Editing an antibody Fv against Pcc1

The starting design is an antibody Fv modelled against transcription factor Pcc1 from Methanomicrobia. Its heavy chain lies across the target's strands, while its light chain gathers around the target's N-terminus. Every structure and outcome here is computed, with no binding measurement behind it.

Target sequence: MRGRAEIIFELPDSEVVLNALKPELDDDLHRGRVEIRAANNGLLLTVEGDDVVSLRAALNTWLRLVRICVEMIEI

Starting design: VH: QVQLVQSGAEVKETGESLNISCKVSGNSNTNYWISWVRQMPGNGLEWMGRIYLSVGVTNYRPSFQGHVTISADKSTSTAYLQWRSLKASDTAMYYCARSRPMRIGLIVLRHTFDIWGQGTMVTVSS VL: EIVMTQSPLTLPVTPGAPASISCRSSQSLLDFDGNNYLDWYLQKPGQSPQLLIYLASNRASGVPDRFSGSGSGTDFTLKISRVEAEDVGVYYCMQPFEDYDFGQGTRLEIK

Backbone model:
Amino acid sequence: MRGRAEIIFELPDSEVVLNALKPELDDDLHRGRVEIRAANNGLLLTVEGDDVVSLRAALNTWLRLVRICVEMIEI
Amino acid sequence: QVQLVQSGAEVKETGESLNISCKVSGNSNTNYWISWVRQMPGNGLEWMGRIYLSVGVTNYRPSFQGHVTISADKSTSTAYLQWRSLKASDTAMYYCARSRPMRIGLIVLRHTFDIWGQGTMVTVSS
Amino acid sequence: EIVMTQSPLTLPVTPGAPASISCRSSQSLLDFDGNNYLDWYLQKPGQSPQLLIYLASNRASGVPDRFSGSGSGTDFTLKISRVEAEDVGVYYCMQPFEDYDFGQGTRLEIK
């Protein structure tokens, strides 16, 4: 059994946000389970998990990371 | 009534460039995916890639990565499929199809190809 | 990539008779939300594909109730209780989970 979530973030500085998130993406524990793609007008976050608990935990972590990066840039 | 209207049939030679289009009409909303699906003569359906119209983010089937470019113009609600240099093996029917997320944010529900374009026949002669 | 295998590849059917098409996936399509992510499409001669069934068993809007989908995990079935002439075409299963893999198609023919 598996789960997959796809989240679209509409934001103007997507490449800057992606670059701020890259150190977290390069973690071996996240390889192949989290992907972020950027375009001019936003981001696609893709998260996979083996159960609902792990998927929810990953979603909460990455949603918080994206929010922090967006807030840091808007200062 | 949402409709996907594709550009007309194309007859091309190998090495030429091509840009075919898929216009979404009957809805001003751009919060959905447009996929491109190839059907080679006598063969089944093959997903090539998709674009989220409002944002411009793309995903490609690995075998098509680098061979085609998917783009969009959200002001006209139009998606594009582009080749820089056509090959004879690009002869096929090309469909666009819409899918949209049930939810933006925390929960993403998978969604199906609920609306299809009429198809664009591309013929590439050597 | 999830390999989707349909059988039979060609299905001749007498008008009014039932029909059954099988689709097997190389990986389970059952998500932990309890849904099976498996669609069925029909491509009638000379037409674009159209959605018949989504989430393994839900009929799309306007699809007659003689069409039904069932199955779970890796094994799925599309049934037509009484085949009509308008049902002729190629039936595809597809997984919308990732990469949108289609089965190879089942051609339904009258005879």

Binder residues carry H: for the heavy chain or L: for the light chain, and target residues have no prefix. Numbering runs sequentially along each chain, not by an antibody scheme.

At the outset, H:W33 and H:V57 rest on L44, H:Y52 and H:V55 cover I8, and H:R50 forms a salt bridge with E6. L:F32 and L:F97 lie against the target's first few residues. Each round edits the best design so far, called the template.

With V to I at position H:108 and D to N at L:31, is binding predicted to be tighter or looser? Neither; it is about the same. The longer side chain at H:108 moves from A5 to E6, and L:31 loses its hydrogen bond to the G3 backbone. L:L30 gains contact with M1 as L:F32 leaves D50. These exchanges may cancel out, and the template stays.

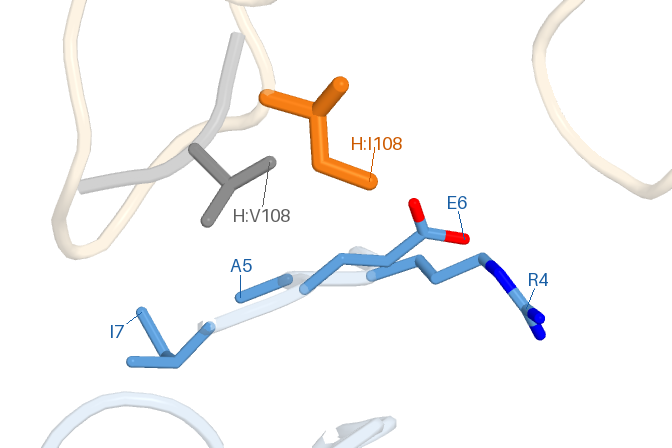
V to I at H:108 beside R4, A5, E6 and I7, with the old side chain gray, the new one orange and target residues blue. Only one of the repeated predictions is pictured each time, with dashes for its possible hydrogen bonds; the discussion ignores those that don't recur across predictions.

Is modelled binding worse or better with D to N at L:31 and E to S at L:98? It is essentially unchanged, so neither edit is kept. The bond to G3 goes again. Serine still touches R4 but gives up glutamate's salt bridges with R2 and R4. It also removes a negative charge near E48, which may offset that loss.

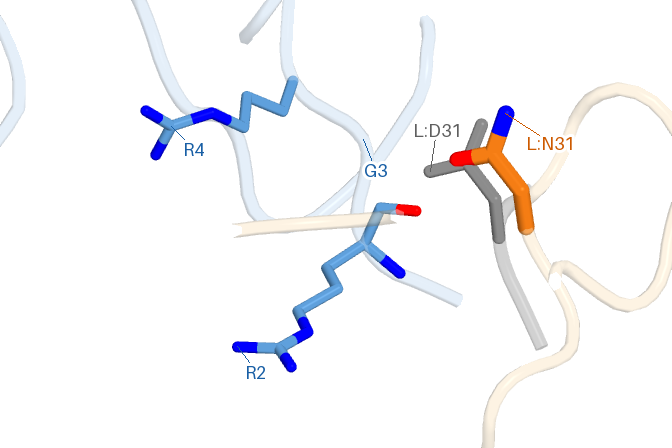
D to N at L:31, with R2, G3 and R4.

Does a variant with R to Y at H:50, G to R at H:56 and L to I at H:106 at least match the template? No, its predicted binding falls far short, and it is dropped. In the template, H:R50 pairs with E6, H:G56 grazes A39 and H:L106 has no lasting contact. The variant cannot be placed reliably, so loss of the salt bridge is only a plausible cause.

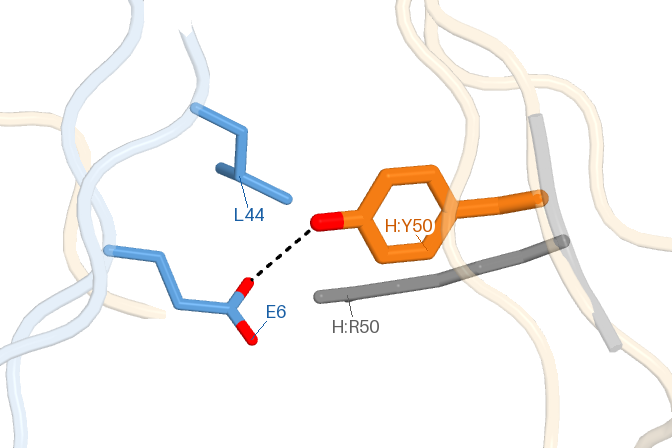
R to Y at H:50, with E6 and L44.

If we introduce I to F at H:104, D to A at L:31 and E to R at L:98, does predicted binding go down? No, it holds about steady, and the template stands. H:104 goes from no steady contact to brushing L59, and alanine loses the bond to G3. Arginine at L:98 pairs with E48 but sits near the positive R2 and R4, reversing glutamate's situation. This mixed patch seems to offer either charge both attraction and repulsion.

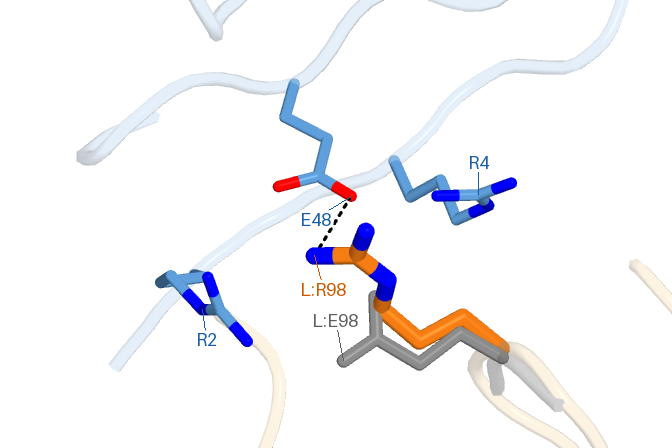
E to R at L:98, with R2, R4 and E48.

Would R to N at H:50, V to R at H:108, Q to D at L:27 and F to E at L:97 be worth keeping? No, computed binding declines sharply, and no dependable pose emerges. The original residues supply, respectively, the E6 salt bridge, contact with A5, a hydrogen bond to R2, and a ring against R2, G3 and R4. Putting charges at two nonpolar contacts could be costly, but no single edit can be blamed.

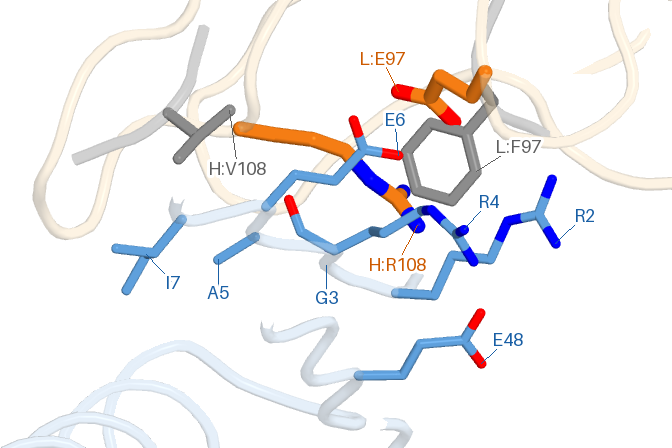
V to R at H:108 and F to E at L:97, laid onto the earlier design's pose, with R2 through I7 and E48.

Do W to F at H:33 and L to N at H:106 tighten or loosen modelled binding? Neither, and the template is unchanged. The smaller ring leaves L44 and only skims E6 and I8, while H:106, previously without a steady partner, just reaches I7. Tryptophan's contact with L44 appears dispensable in this setting.

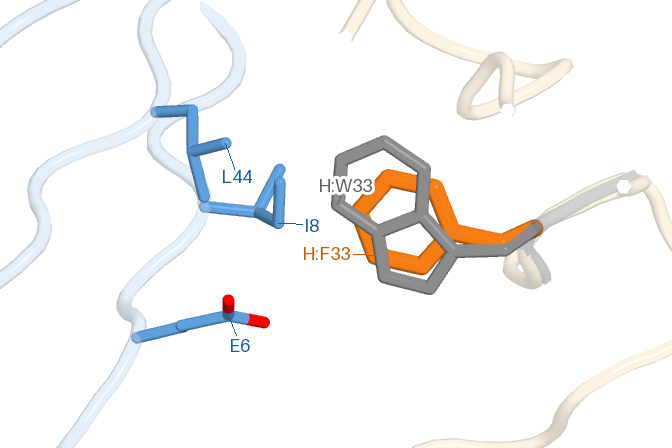
W to F at H:33, with E6, I8 and L44.

Is predicted binding worse or better with N to D at H:31 and P to L at L:96? Better, and both edits enter the template. Their own contacts do not explain it: H:31, which grazed E10, now puts a like charge beside it, and L:96 has no steady contact before or after. Elsewhere, H:N59 settles against R37, and H:L106 gains contact with I7 and a backbone hydrogen bond with I8. The benefit may come indirectly, through a shift in the loops.

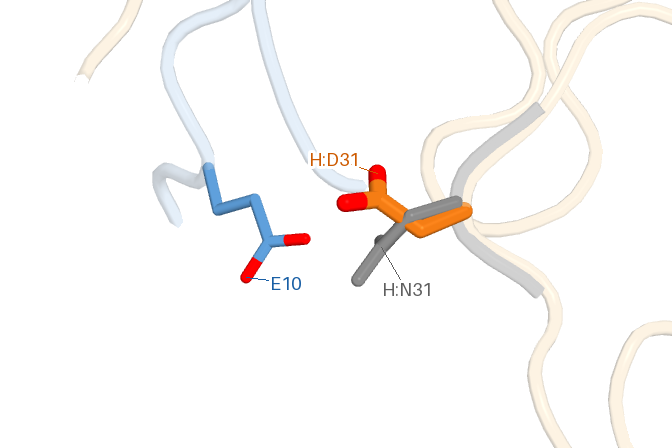
N to D at H:31, with E10.

Can a variant with L to Y at H:106, L to D at L:29, N to K at L:35 and E to S at L:98 match this new template? Yes, it is predicted to surpass it, and all four edits carry forward. Tyrosine keeps leucine's contacts with I7 and F9 and its backbone bond with I8. L:29 and L:35 still have no steady partner. Serine replaces the R4 salt bridge with a hydrogen bond and removes the charge near E48, while L:Q27 loses its bond to R2. Relief of repulsion may help, but the same serine brought no gain alongside a different edit earlier, so the credit stays with the group.

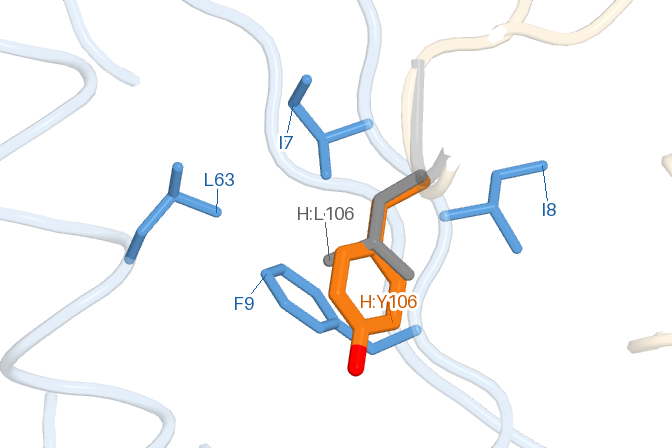
L to Y at H:106, with I7, I8, F9 and L63.

If we make V to I at H:108, R to N at H:110 and D to N at L:31, does computed binding drop? No, it rises, and this becomes the template. Isoleucine keeps the backbone bond with E6 and the contact with I8, and now also presses against E6. H:110 gives up its hold on R4 and barely reaches E6. L:31 leaves G3 but stays bonded to the R4 backbone.

Nearby, H:I107 gains contacts with A5 and L59, and H:L109 with A5, while H:R103 and H:Y106 lose hydrogen bonds to the I8 backbone. The loop seems to trade polar contacts for nonpolar ones. The H:108 and L:31 edits were neutral on the starting design, so the gain may depend on H:N110 or on the changed template.

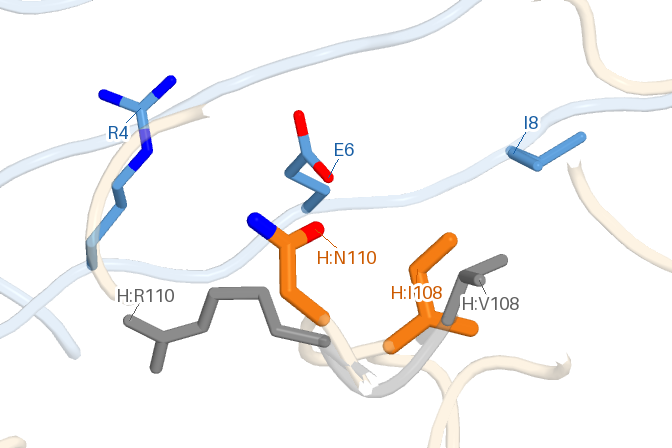
V to I at H:108 and R to N at H:110, with R4, E6 and I8.

Are Q to N at L:27, N to P at L:31 and F to I at L:32 worth adopting? No, predicted binding declines. L:27 loses its faint touch on R2, and proline, which cannot donate a hydrogen bond, loses the bond to R4. Isoleucine keeps the contacts with G3 and L55 and adds M1, R2, D51 and V52, along with a backbone bond to R2. However, H:N59 leaves R37, and H:I107 leaves I7 and L59. The light chain's gains may come at the heavy chain's expense.

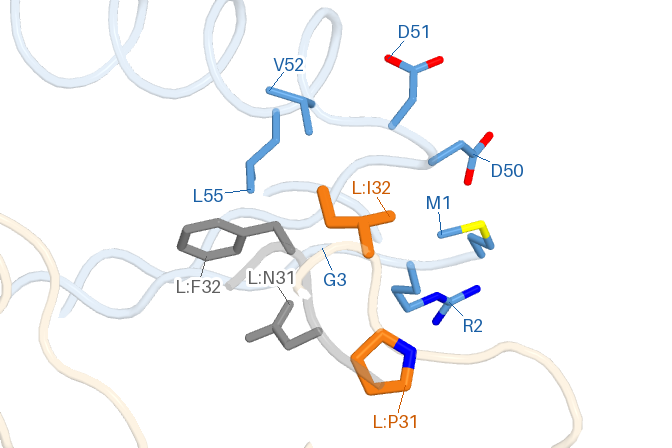
F to I at L:32 and N to P at L:31, with M1, R2, G3, D50, D51, V52 and L55.

With Y to G at H:106, I to V at H:108 and S to Y at L:98, is binding expected to be tighter or looser? Much looser, so the template stays. There, H:Y106 lies against I7 and L63 and hydrogen bonds to N60, whereas glycine scarcely reaches I7. H:108 loses its hold on E6 and I8, and tyrosine at L:98 touches R4 without serine's hydrogen bond. Valine holds the target in other designs, so a loop loosened by glycine is a reasonable but unproven explanation.

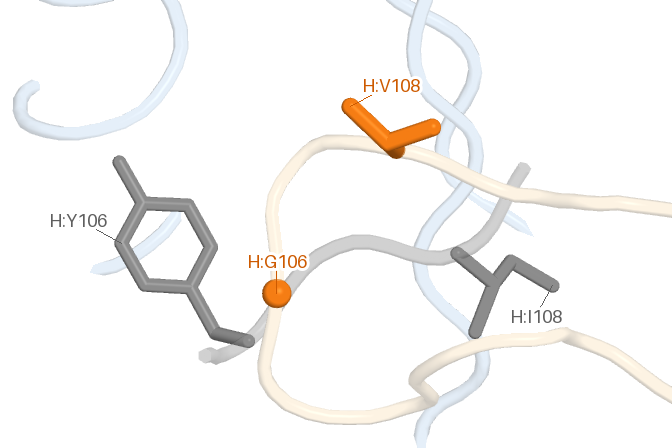
I to V at H:108 and Y to G at H:106, with the old binder laid onto the new pose and no target residue near enough to draw.

Is modelled binding worse or better with G to K at H:56, Y to H at H:106, I to V at H:108 and S to D at L:98? Worse, and none is kept. H:56 still only grazes A39, and valine retains isoleucine's contacts. Histidine bonds to R67 in place of tyrosine's contacts with I7, N60 and L63. Aspartate forms a salt bridge with R4 but brings a negative charge back near E48. H:V55 also loses I8 and its backbone bond with N41, so reduced nonpolar contact may contribute.

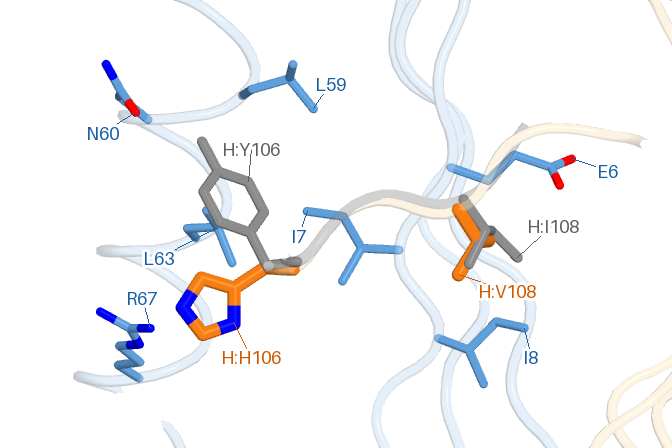
I to V at H:108 and Y to H at H:106, with E6, I7, I8, L59, N60, L63 and R67.

Does a variant with N to D at H:59, I to V at H:108, S to R at L:28 and F to Y at L:32 measure up to the template? No, it is predicted to bind far more weakly and is set aside. In the template these positions meet R37, then E6 and I8, then R2, then G3 and L55. Arginine might repel R2, and a hydroxyl might suit L55 poorly, but without a trustworthy pose these remain guesses.

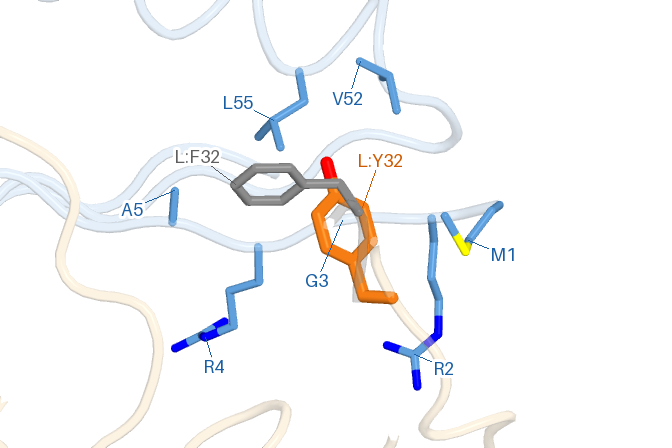
F to Y at L:32, laid onto the earlier design's pose, with M1 through A5, V52 and L55.

If we introduce Y to D at H:52, I to Y at H:108 and N to I at L:31, does predicted binding go down? Yes, steeply, and the template stands. The edits remove the ring resting on I8, enlarge the residue fitted against E6 and I8, and take away the amide bonded to the R4 backbone. Any of these could matter, since the variant has no reliable placement to inspect.

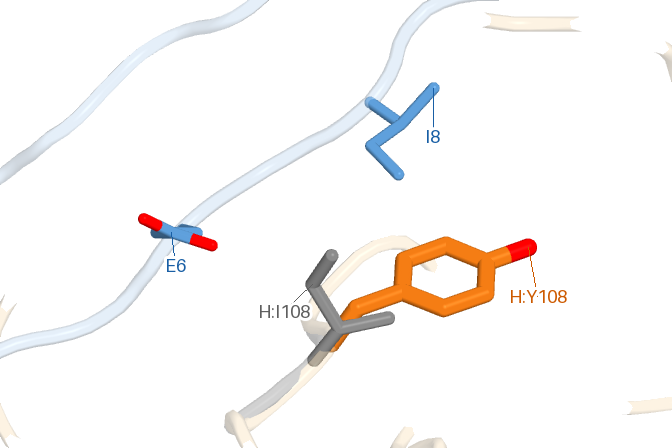
I to Y at H:108, with E6 and I8.

Would N to F at H:59 and S to N at L:28 be worth keeping? No, computed binding is far worse. Phenylalanine keeps the contact with R37 and adds L44, and L:28 keeps its backbone hydrogen bond to R2. Elsewhere, L:F32 gains a backbone bond with R2, H:I107 leaves I7, and H:R50 comes near the like charge of R4. These changes do not readily explain so large a drop.

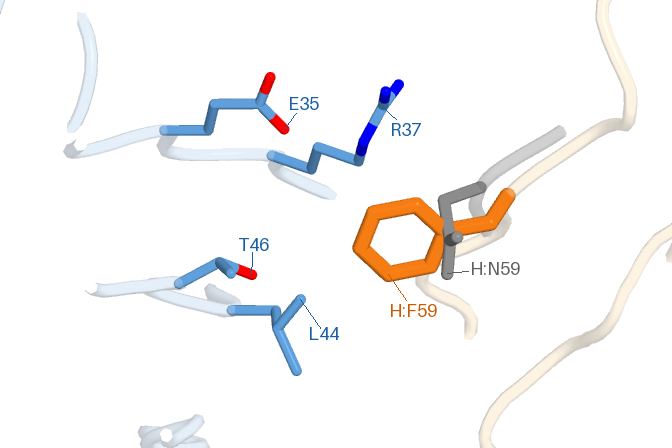
N to F at H:59, with E35, R37, L44 and T46.

The best design overall is the template from the ninth round, predicted to bind far better than the start and with a confidently modelled interface. It carries H:D31, H:Y106, H:I108, H:N110, L:D29, L:N31, L:K35, L:L96 and L:S98.

Final design: VH: QVQLVQSGAEVKETGESLNISCKVSGNSNTDYWISWVRQMPGNGLEWMGRIYLSVGVTNYRPSFQGHVTISADKSTSTAYLQWRSLKASDTAMYYCARSRPMRIGYIILNHTFDIWGQGTMVTVSS VL: EIVMTQSPLTLPVTPGAPASISCRSSQSDLNFDGKNYLDWYLQKPGQSPQLLIYLASNRASGVPDRFSGSGSGTDFTLKISRVEAEDVGVYYCMQLFSDYDFGQGTRLEIK

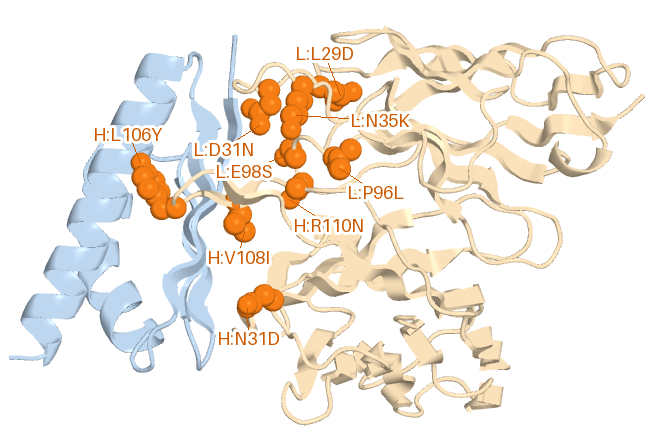
The whole final complex, with the target pale blue, the binder pale orange and side chains that differ from the start as orange spheres.

The predictions favor a largely nonpolar stretch from H:106 to H:109, covering A5, I7, I8, L59 and L63. Tyrosine suits H:106, and a branched aliphatic residue suits H:108, whose backbone pairs with E6. They also favor keeping the positive H:R50 opposite E6, the aromatic H:Y52 and compact H:V55 on I8, and the small amide H:N59 by R37. At the target's N-terminus, they favor phenylalanines at L:32 and L:97, with small polar residues at L:31 and L:98 bonding to R4. On the starting design, L:98 tolerates either charge and H:33 a smaller ring.

The predictions count against replacing H:R50, placing charges at H:52, H:108 or L:97, shrinking H:106 to glycine, and adding rings at H:59 or H:108. Each of these warnings comes from combined edits, so none is established alone. Extra contact at an edited position is not enough either, and seems to count for little when the heavy-chain loop loses its hold around I7.